# Fitting an antibody Fv to a phage single-stranded DNA-binding protein

This site on the single-stranded DNA-binding protein of Bacillus phage PZA poses a problem of mixed chemistry. Aromatic and aliphatic side chains lie among amides, hydroxyls, acids and a glycine-rich stretch of backbone. A binder has to cover the nonpolar surface while compensating any polar groups that it takes out of water.

Target sequence: MENTNIVKATFDTETLEGQIKIFNAQTGGGQSFKNLPDGTIIEATAIAQYKQVSDTYGDAKEETVTTIFAADGSLYSAISKTVAEAASDLIDLVTRHKLETFKVKVVQGTSSKGNVFFSLQLSL

Starting Fv: VH: QVQLVQSGAEVKKPGASVKVSCKASGYISSNTLFNWMRQAPGQGLEWMGWINPQLGLTTYADKFQGRVTFTLDTSISTAYMELSRLRSDDTAVYYCARSTNDFFIRGLDYWGQGTLVTVSS VL: DVVMTQSPLSLPVTLGQPASISCRSSQSLEQWDGYDRLHWYLQKPGQSPQLLIYLASKRASGVPDRFSGSGSGTDFTLKISRVEAEDVGVYYCMQNLNGLYTFGQGTKLEIK

Predicted structure:
């Protein structure tokens, strides 16, 4: 049975283990990346991206959710486009190099217009 | 449109069990959760838990842990709630309702019509 | 365990007048996406509950615009700008943060 919400992940989403991982992320839980200080290192075992669809004034709004699965069992999630773009690149690198564990660095920056944004970097 | 149709009213004696059905028709996604609630006469709504049809995963409210069992027959799109060791204070209308595990943004958007269970000697 | 507290529990209202119902949670209902996992339901006499407001402020399909929800974190309000006879019933707030659901006690709205 296929979960149509998944965009991509560092794990096989068609296995029972993968489906449980997805289910747990979507039922829950987790902390915002935005509560983490700039430069925070997350010891991660997986990253996944999903679709979240909500209505706003009768118009559907589609957002990409990024979830980091930490080695300690913690989940960190965000809907920021900047995080989603960085996470997409990180998933590709982790998958290509078959990393079972990896360090994700939370990066906080300021745009040219003065807005705070968050991104992610792979840290070895 | 999604419709939830529940089984008919039941009269039970204390100590018995009851099994209420909730049949879904219309579009049901893989992330659907079948929730069960109850409402004693003149009282408020009480959540009992949910079951996910795709994986069969369940969550039970603490109050009902050990007395309630949720099951599913995916071939006929029907969820079941079985409550055992019935007491007179289990007399209530039992509702099924749908939510989704898409980060719980939808609430309980479709409800069954309710099933009255009366427990009396 | 999240506790949901509604006030008032009984709300007599004159037709055409506004009504306001408060709901407080024992902990913040805000999720990592910035949305509060707080929903409002109306149970009309003899009927199943129906969803009115989801995510604190979003009206469900088919709900008249005289219903509005507001608030964040731990304090939430449902407002009816002009009460109509069909609005009679019991109103419930409900939280579902982390997939565990809790209803408030209910607010019975009556026409006086």
């Amino acid at each position: 049975m296929e979960n149509t919400n998944i965009v991509k992940a560092t794990f096989d989403t068609e296995t029972l283990e993968g489906q449980i991982k997805i289910f747990n992320a979507q039922t829950g839980g987790g902390q915002s990346f935005k509560n983490l200080p700039d430069g925070t290192i997350i010891e991660a075992t997986a990253i996944a991206q999903y679709k979240q669809v909500s209505d706003t004034y009768g118009d559907a709004k589609e957002e990409t959710v990024t979830t980091i699965f930490a080695a300690d069992g913690s989940l960190y999630s965000a809907i920021s486009k900047t995080v989603a773009e960085a996470a997409s690149d990180l998933i590709d690198l982790v998958t290509r190099h078959k990393l079972e564990t990896f360090k994700v660095k939370v990066v906080q920056g300021t745009s040219s217009k003065g807005n705070v944004f968050f991104s992610l970097q792979l840290s070895l | 449109q999604v419709q939830l149709v529940q089984s008919g009213a039941e009269v039970k004696k204390p100590g018995a069990s009851v099994k209420v059905s909730c049949k879904a028709s219309g579009y049901i996604s893989s992330n659907t959760l079948f929730n069960w609630m109850r409402q004693a006469p003149g009282q408020g709504l009480e959540w009992m838990g949910w079951i996910n049809p795709q994986l069969g995963l369940t969550t039970y409210a603490d109050k009902f842990q050990g007395r309630v069992t949720f099951t599913l027959d995916t071939s006929i799109s029907t969820a079941y709630m079985e409550l055992s060791r019935l007491r007179s204070d289990d007399t209530a209308v039992y509702y099924c309702a749908r939510s989704t595990n898409d980060f719980f943004i939808r609430g309980l958007d479709y409800w069954g019509q309710g099933t009255l269970v009366t427990v009396s000697s | 365990d999240v506790v949901m507290t509604q006030s008032p529990l009984s709300l007599p209202v004159t037709l055409g007048q506004p009504a306001s119902i408060s709901c407080r949670s024992s902990q913040s209902l805000e999720q990592w996406d910035g949305y509060d996992r707080l929903h409002w339901y109306l149970q009309k006499p003899g009927q199943s509950p129906q969803l009115l407001i989801y995510l604190a402020s979003k009206r469900a399909s088919g709900v008249p615009d005289r219903f509005s929800g507001s608030g964040s974190g731990t304090d939430f309000t449902l407002k009816i700008s002009r009460v109509e006879a069909e609005d009679v019933g019991v109103y419930y707030c409900m939280q579902n943060l982390n997939g565990l659901y809790t209803f408030g006690q209910g607010t019975k709205l009556e026409i006086k």

All structures and effects here are computed rather than measured, with each effect resting on how a structure prediction model rates the interface. Numbering is sequential along each chain, without an antibody scheme.

At the start, VH Leu33, Trp50, Asn52, Leu55, Leu57 and Asn101 surround Phe23 on a target helix. VH Phe103 reaches from that helix to the target's strands, and VL Trp32 covers target Ser32, Val65, Ser77, Ala78 and Ile79. Each mutant is built on and compared with the reference, the best design so far.

## Mutant 1

VH Leu33→Phe, VH Asn101→Phe and VL Gly99→Ser together are predicted to diminish binding greatly. In the reference, both VH residues lie against target Phe23, while the VL glycine grazes target Thr27. Enlarging all three may crowd the helix, but the mutant cannot be placed reliably enough to tell. The starting design remains the reference.

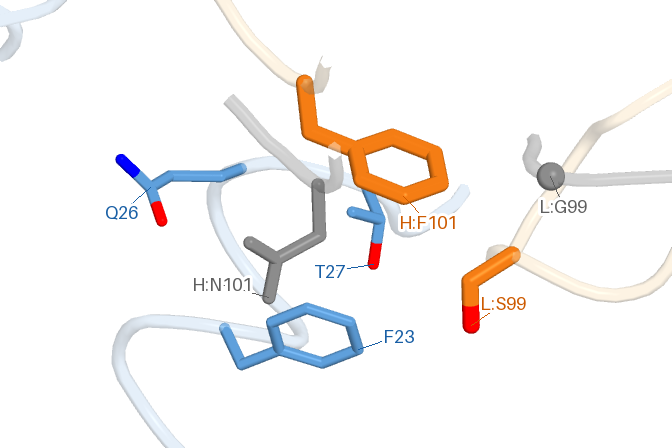
VH Asn101→Phe and VL Gly99→Ser, with old side chains in gray, new ones in orange, and target Phe23, Gln26 and Thr27 in blue. Dashes in these pictures mark polar contacts in a single prediction; the text goes by what most predictions agree on, which may be fewer bonds.

## Mutant 2

VH Ile105→Leu, in CDR-H3, leaves predicted binding about the same and is not kept. Either isomer rests against target Gln52. Elsewhere, polar links form to target Glu2, Lys34 and Glu63 while some packing on Phe23 and Gln19 is lost, perhaps an even trade.

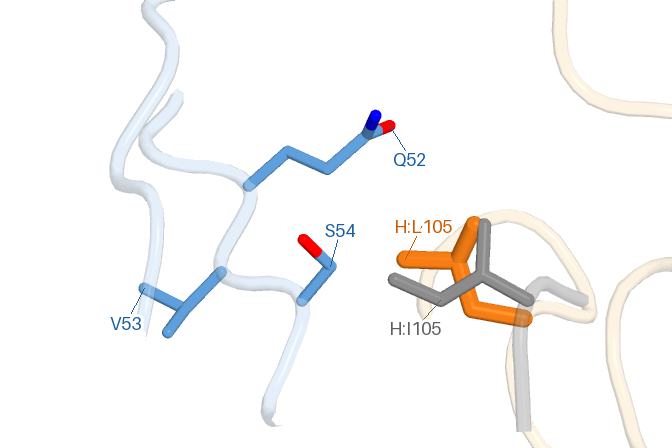
VH Ile105→Leu beside target Gln52, Val53 and Ser54.

## Mutant 3

With VH Phe104→Gly, the design comes out ahead in the prediction and becomes the reference. The phenyl ring leans on target Thr27, whereas glycine makes no lasting contact. Nearby, however, VH Asn101 gains hydrogen bonds to the backbone of target Phe23 and Thr27, along with packing against Gln26. Less bulk or greater backbone freedom probably lets CDR-H3 settle against the helix.

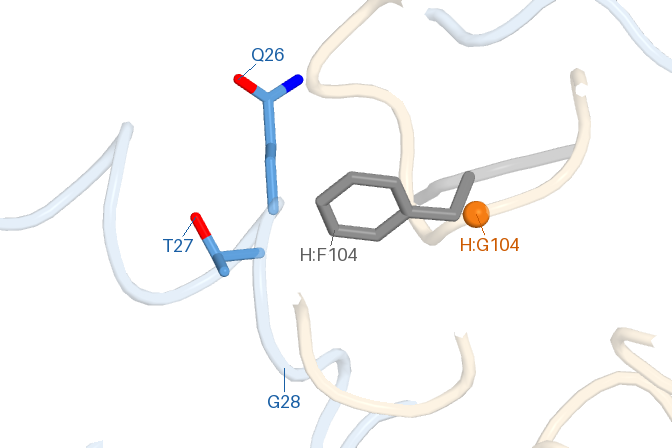
VH Phe104→Gly beside target Gln26, Thr27 and Gly28.

## Mutant 4

VH Phe103→Ser comes out level in the prediction, so the reference stands. The ring's packing against target Ala25, Gln26, Tyr50, Gln52 and Val65 disappears. Serine keeps the main-chain hydrogen bond with target Gln26 and adds another to that residue's backbone. This bond and new ones from the VH loops to target Met1 may offset the loss.

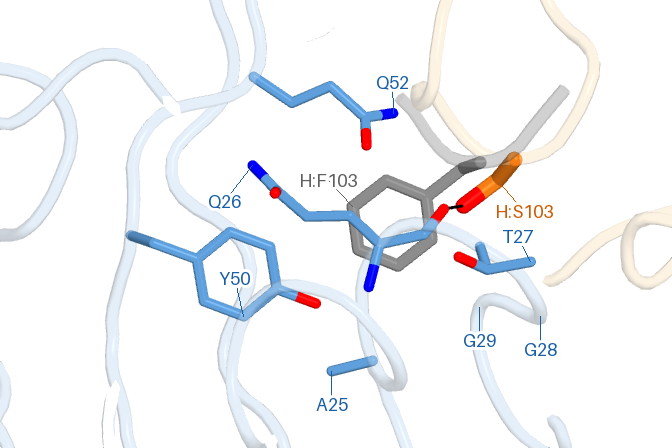
VH Phe103→Ser with target Ala25 through Gly29, Tyr50 and Gln52.

## Mutant 5

Combining VH Gly104→Phe, VL Gln31→Asn and VL Lys58→Asn gives a poorer predicted binder, which is dropped. The Fv shifts, and the restored ring meets target Val53. VL Asn58 bonds to the backbone of target Asp55 and Thr56, but the shorter VL Asn31 loses the bond to target Gly28, and VH Asn101 lets go of target Phe23. This fits the idea that the ring unsettles CDR-H3, though the three effects cannot be separated.

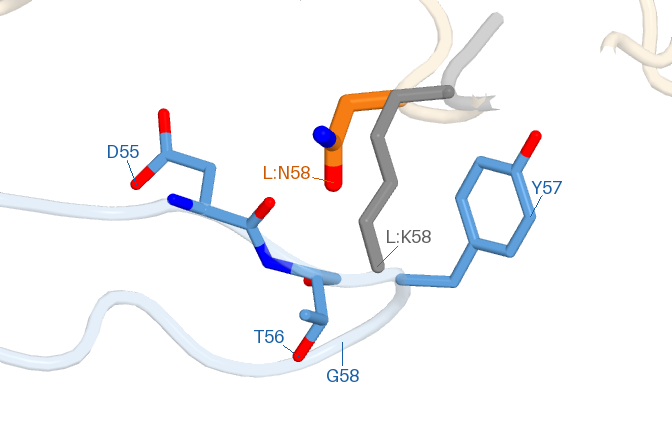
VL Lys58→Asn beside target Asp55, Thr56, Tyr57 and Gly58.

## Mutant 6

Predicted binding hardly moves with VL Gln31→Tyr, in CDR-L1, and glutamine stays. Tyrosine replaces a hydrogen bond to the backbone of target Gly28 with one to Gly29, and lies against both. Glycines leave their backbone accessible, which may explain why either side chain finds a partner.

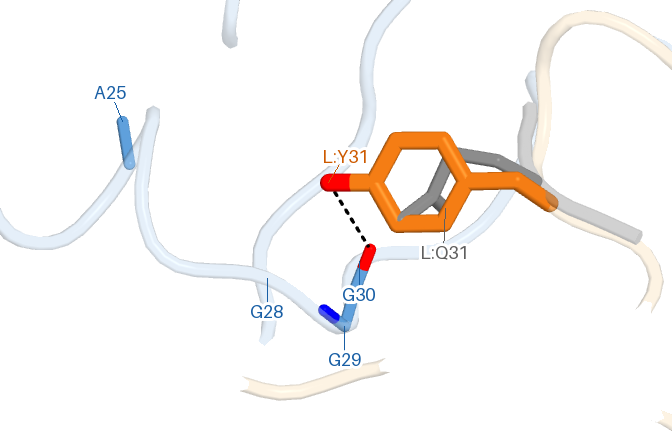
VL Gln31→Tyr near target Ala25, Gly28, Gly29 and Gly30.

## Mutant 7

The mutant carrying VH Phe103→Thr, VL Gln31→Asn and VL Gly99→Tyr comes out behind in the prediction and is set aside. Threonine holds the backbone bond with target Gln26 but does not reach the strands. VL Asn31 only brushes the target's glycines, and the new tyrosine presses on target Thr27. The Fv moves and VH Asn101 loses its bonds to the helix backbone, a plausible cost that no single change can be blamed for.

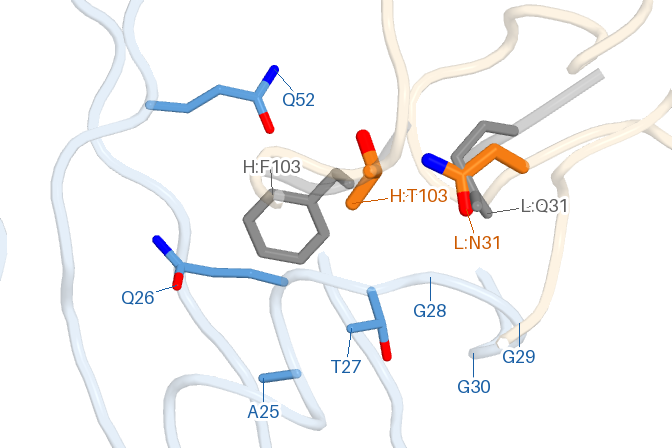
VH Phe103→Thr and VL Gln31→Asn with target Ala25 through Gly30 and Gln52.

## Mutant 8

VH Leu55→Met, Asp102→Thr and Phe103→Asn make a far poorer predicted binder, and none is retained. Methionine preserves contact with target Gln19 and Phe23, and threonine settles against target Gln52. Asparagine keeps the backbone bond but trades the ring's broad packing for contact with target Gly28, and the Fv repositions. Since serine is tolerated here, losing the ring seems insufficient to explain so large a fall.

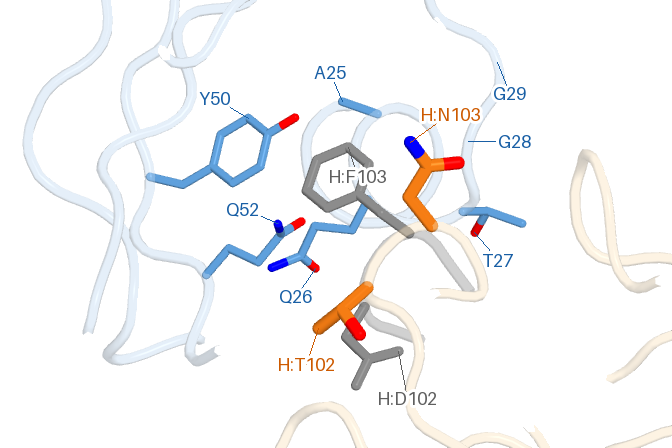
VH Phe103→Asn and Asp102→Thr with target Ala25 through Gly29, Tyr50 and Gln52.

## Mutant 9

Pairing VH Asn101→Val with VL Trp32→Phe has little effect on predicted binding, and the reference holds. Valine still touches target Phe23, Gln26 and Thr27 but cannot make the amide's hydrogen bonds. Phenylalanine covers the same patch as tryptophan. Both changes may be neutral, or one may mask the other.

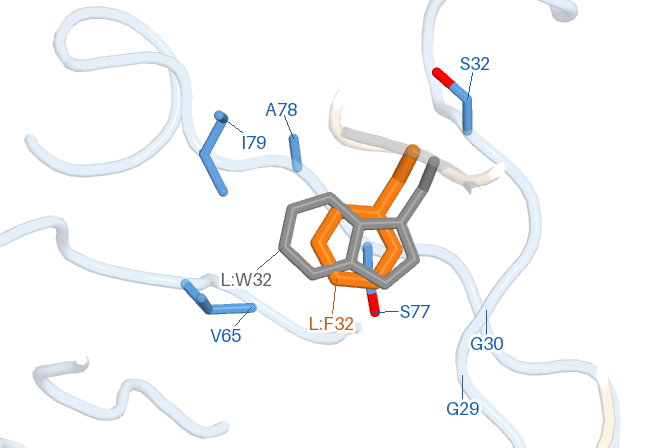
VL Trp32→Phe against target Ser32, Val65, Ser77, Ala78 and Ile79.

## Mutant 10

VH Gln54→Ser with VL Trp32→Phe is predicted to boost binding, and both enter the reference. In CDR-H2, glutamine has no stable partner and serine just skims target Met1. The smaller VL ring keeps tryptophan's contacts, while its neighbor VL Asp33 now meets target Ile79 and VH Phe103 leaves target Gln52. CDR-L1 may fit more closely, but the credit belongs to the pair.

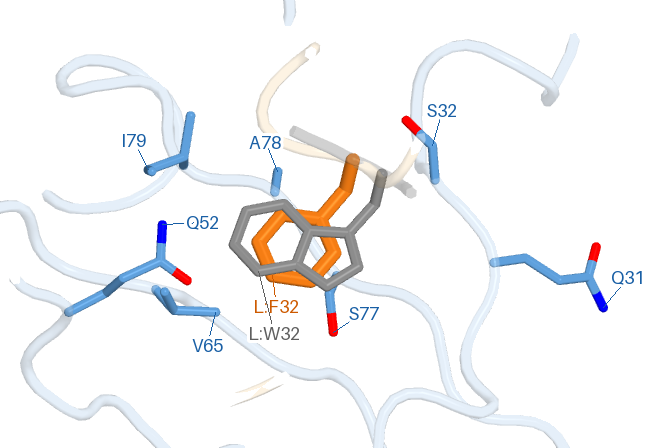
VL Trp32→Phe among target Ser32, Gln52, Val65 and Ser77 through Ile79.

## Mutant 11

On this reference, VH Ile105→Leu comes out slightly ahead in the prediction and is carried forward. Both side chains contact target Gln52, so the contacts do not explain the gain. The same change is neutral in mutant 2, suggesting that its small effect depends on the surrounding residues.

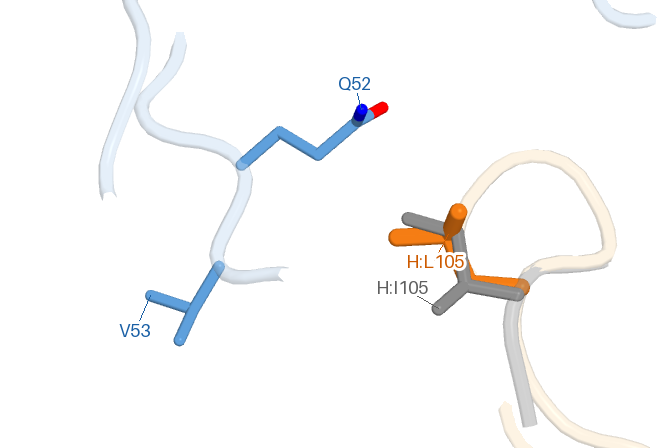
VH Ile105→Leu beside target Gln52 and Val53.

## Mutant 12

VH Trp50→Ser is predicted to diminish binding slightly, so tryptophan stays. Its indole lies against target Phe23, a contact that serine does not maintain. The Fv shifts, losing a backbone bond between VL Gly99 and target Thr27. New contacts with target Met1 and Asn3 may soften the penalty.

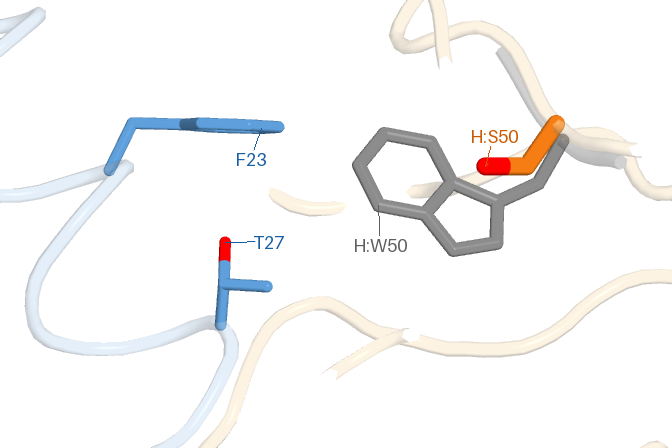
VH Trp50→Ser near target Phe23 and Thr27.

## Mutant 13

VH Asn52→Ser plus VL Glu30→Leu yields neither a better nor a poorer predicted binder, and the pair is not adopted. Serine takes over asparagine's contact with target Phe23, and neither residue at VL position 30 engages the target steadily. Although the Fv moves, the packing gained and lost elsewhere appears to balance.

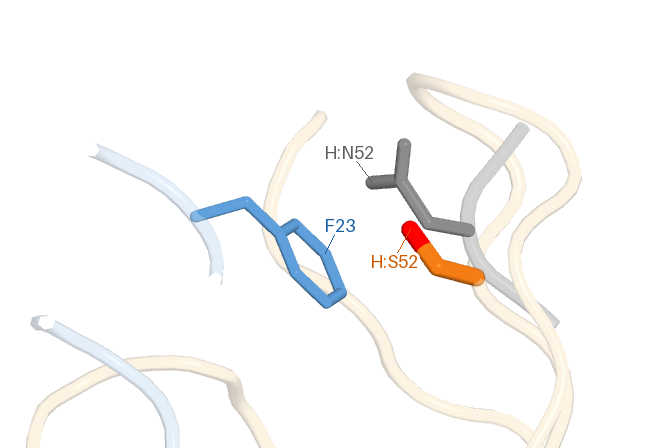
VH Asn52→Ser next to target Phe23.

## Mutant 14

Together, VH Asn101→Val and Phe103→Ile fall behind in the prediction and are discarded. Valine gives up the hydrogen bonds to target Phe23 and Thr27. Isoleucine keeps the backbone bond with target Gln26 but misses Ala25, Tyr50 and Val65. Each position tolerates a replacement in an earlier mutant, so the cost may come from weakening both at once, or from isoleucine's branched shape.

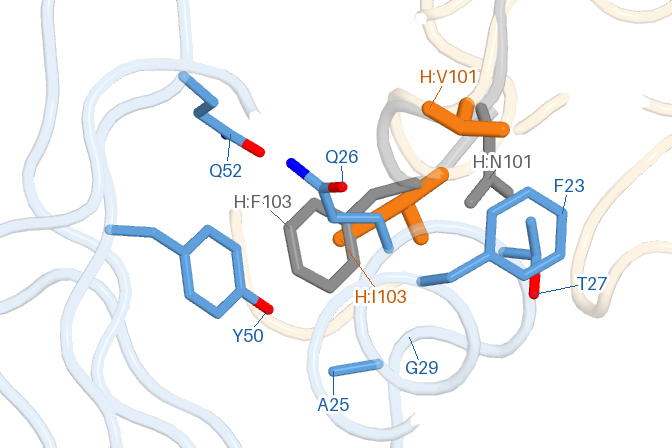
VH Phe103→Ile and Asn101→Val with target Phe23, Gln26, Thr27, Gly29 and Tyr50.

## Mutant 15

VH Thr100→Leu, VH Arg106→Lys and VL Tyr35→Lys produce a slightly better predicted binder, which becomes the reference. Neither new VH residue holds a target contact. VL Lys35, replacing a tyrosine with no regular partner, forms a hydrogen bond to target Ser54 and a salt bridge with Glu63. A flexible amine beside that acid is the likeliest source of the gain, although it is not tested alone.

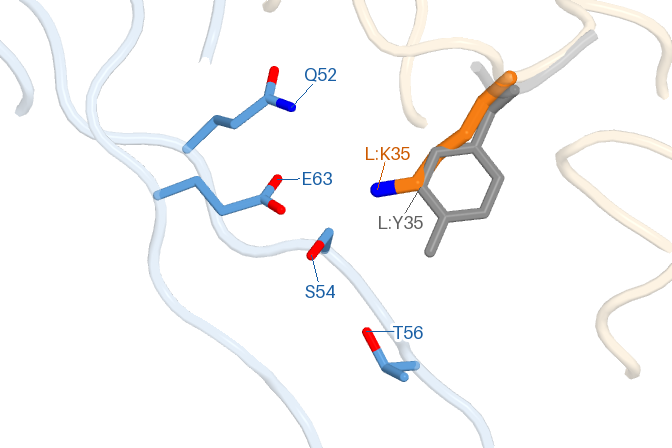
VL Tyr35→Lys with target Gln52, Ser54, Thr56 and Glu63.

## Mutant 16

With VH Asn31→Asp, VH Asn101→Val and VL Asp33→Asn, the design comes out far behind in the prediction, leaving the reference in place. The new aspartate brings a negative charge close to target Glu2. Valine again forfeits the bonds to the helix, and VL Asn33 loses the bond to target Gln52. The backbone link from VH Phe103 to target Gln26 also breaks. Repulsion and lost hydrogen bonds probably add up.

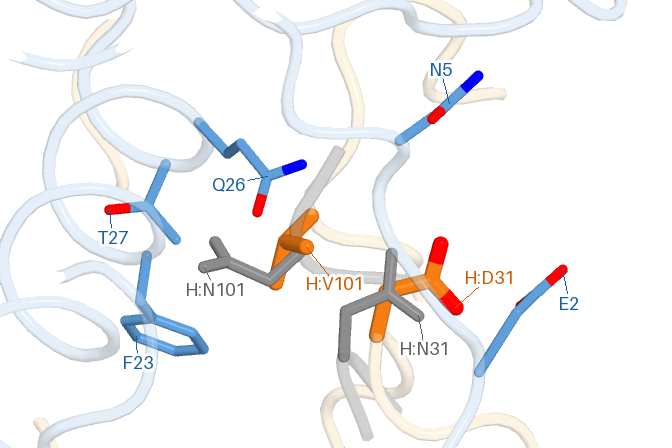
VH Asn101→Val and Asn31→Asp with target Glu2, Asn5, Phe23, Gln26 and Thr27.

## The final design

Mutant 15 is the best overall and a far better predicted binder than the start, though its interface is modelled with only moderate confidence. It carries VH Gln54→Ser, Thr100→Leu, Phe104→Gly, Ile105→Leu and Arg106→Lys, with VL Trp32→Phe and Tyr35→Lys.

Final Fv: VH: QVQLVQSGAEVKKPGASVKVSCKASGYISSNTLFNWMRQAPGQGLEWMGWINPSLGLTTYADKFQGRVTFTLDTSISTAYMELSRLRSDDTAVYYCARSLNDFGLKGLDYWGQGTLVTVSS VL: DVVMTQSPLSLPVTLGQPASISCRSSQSLEQFDGKDRLHWYLQKPGQSPQLLIYLASKRASGVPDRFSGSGSGTDFTLKISRVEAEDVGVYYCMQNLNGLYTFGQGTKLEIK

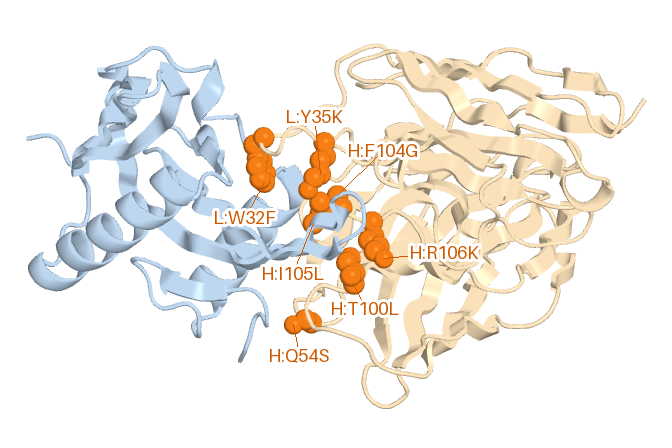
The final complex, with the target in pale blue, the binder in pale orange and side chains that differ from the start as orange spheres.

## What this target wants

At the helix, the predictions favor a largely hydrophobic cradle for target Phe23, built from VH Leu33, Trp50, Leu55 and Leu57, with asparagine or serine at VH position 52. Alongside it they favor hydrogen bonds to the target's backbone, from the small amide of VH Asn101 and the main chain of VH residue 103. Glycine at VH position 104, the clearest single improvement, appears to help Asn101 make those bonds. VH position 103 accepts either phenylalanine, which reaches the strands, or a hydrogen-bonding serine.

Beyond the helix, the favored design places an aromatic ring at VL position 32 over target Val65 and Ile79, and VH Leu105 and VL Asp33 against target Gln52. VL Lys35 supplies a positive charge beside target Glu63. At VL position 31, glutamine or tyrosine is long enough to bond to the target's glycine-rich backbone.

The predictions disfavor phenylalanine at VH position 104 and, mildly, serine in place of VH Trp50. Other cautions rest on combined changes and are less certain: avoid added bulk around target Phe23 and Thr27, a shorter amide at VL position 31, an acid near target Glu2, and weakening VH positions 101 and 103 together.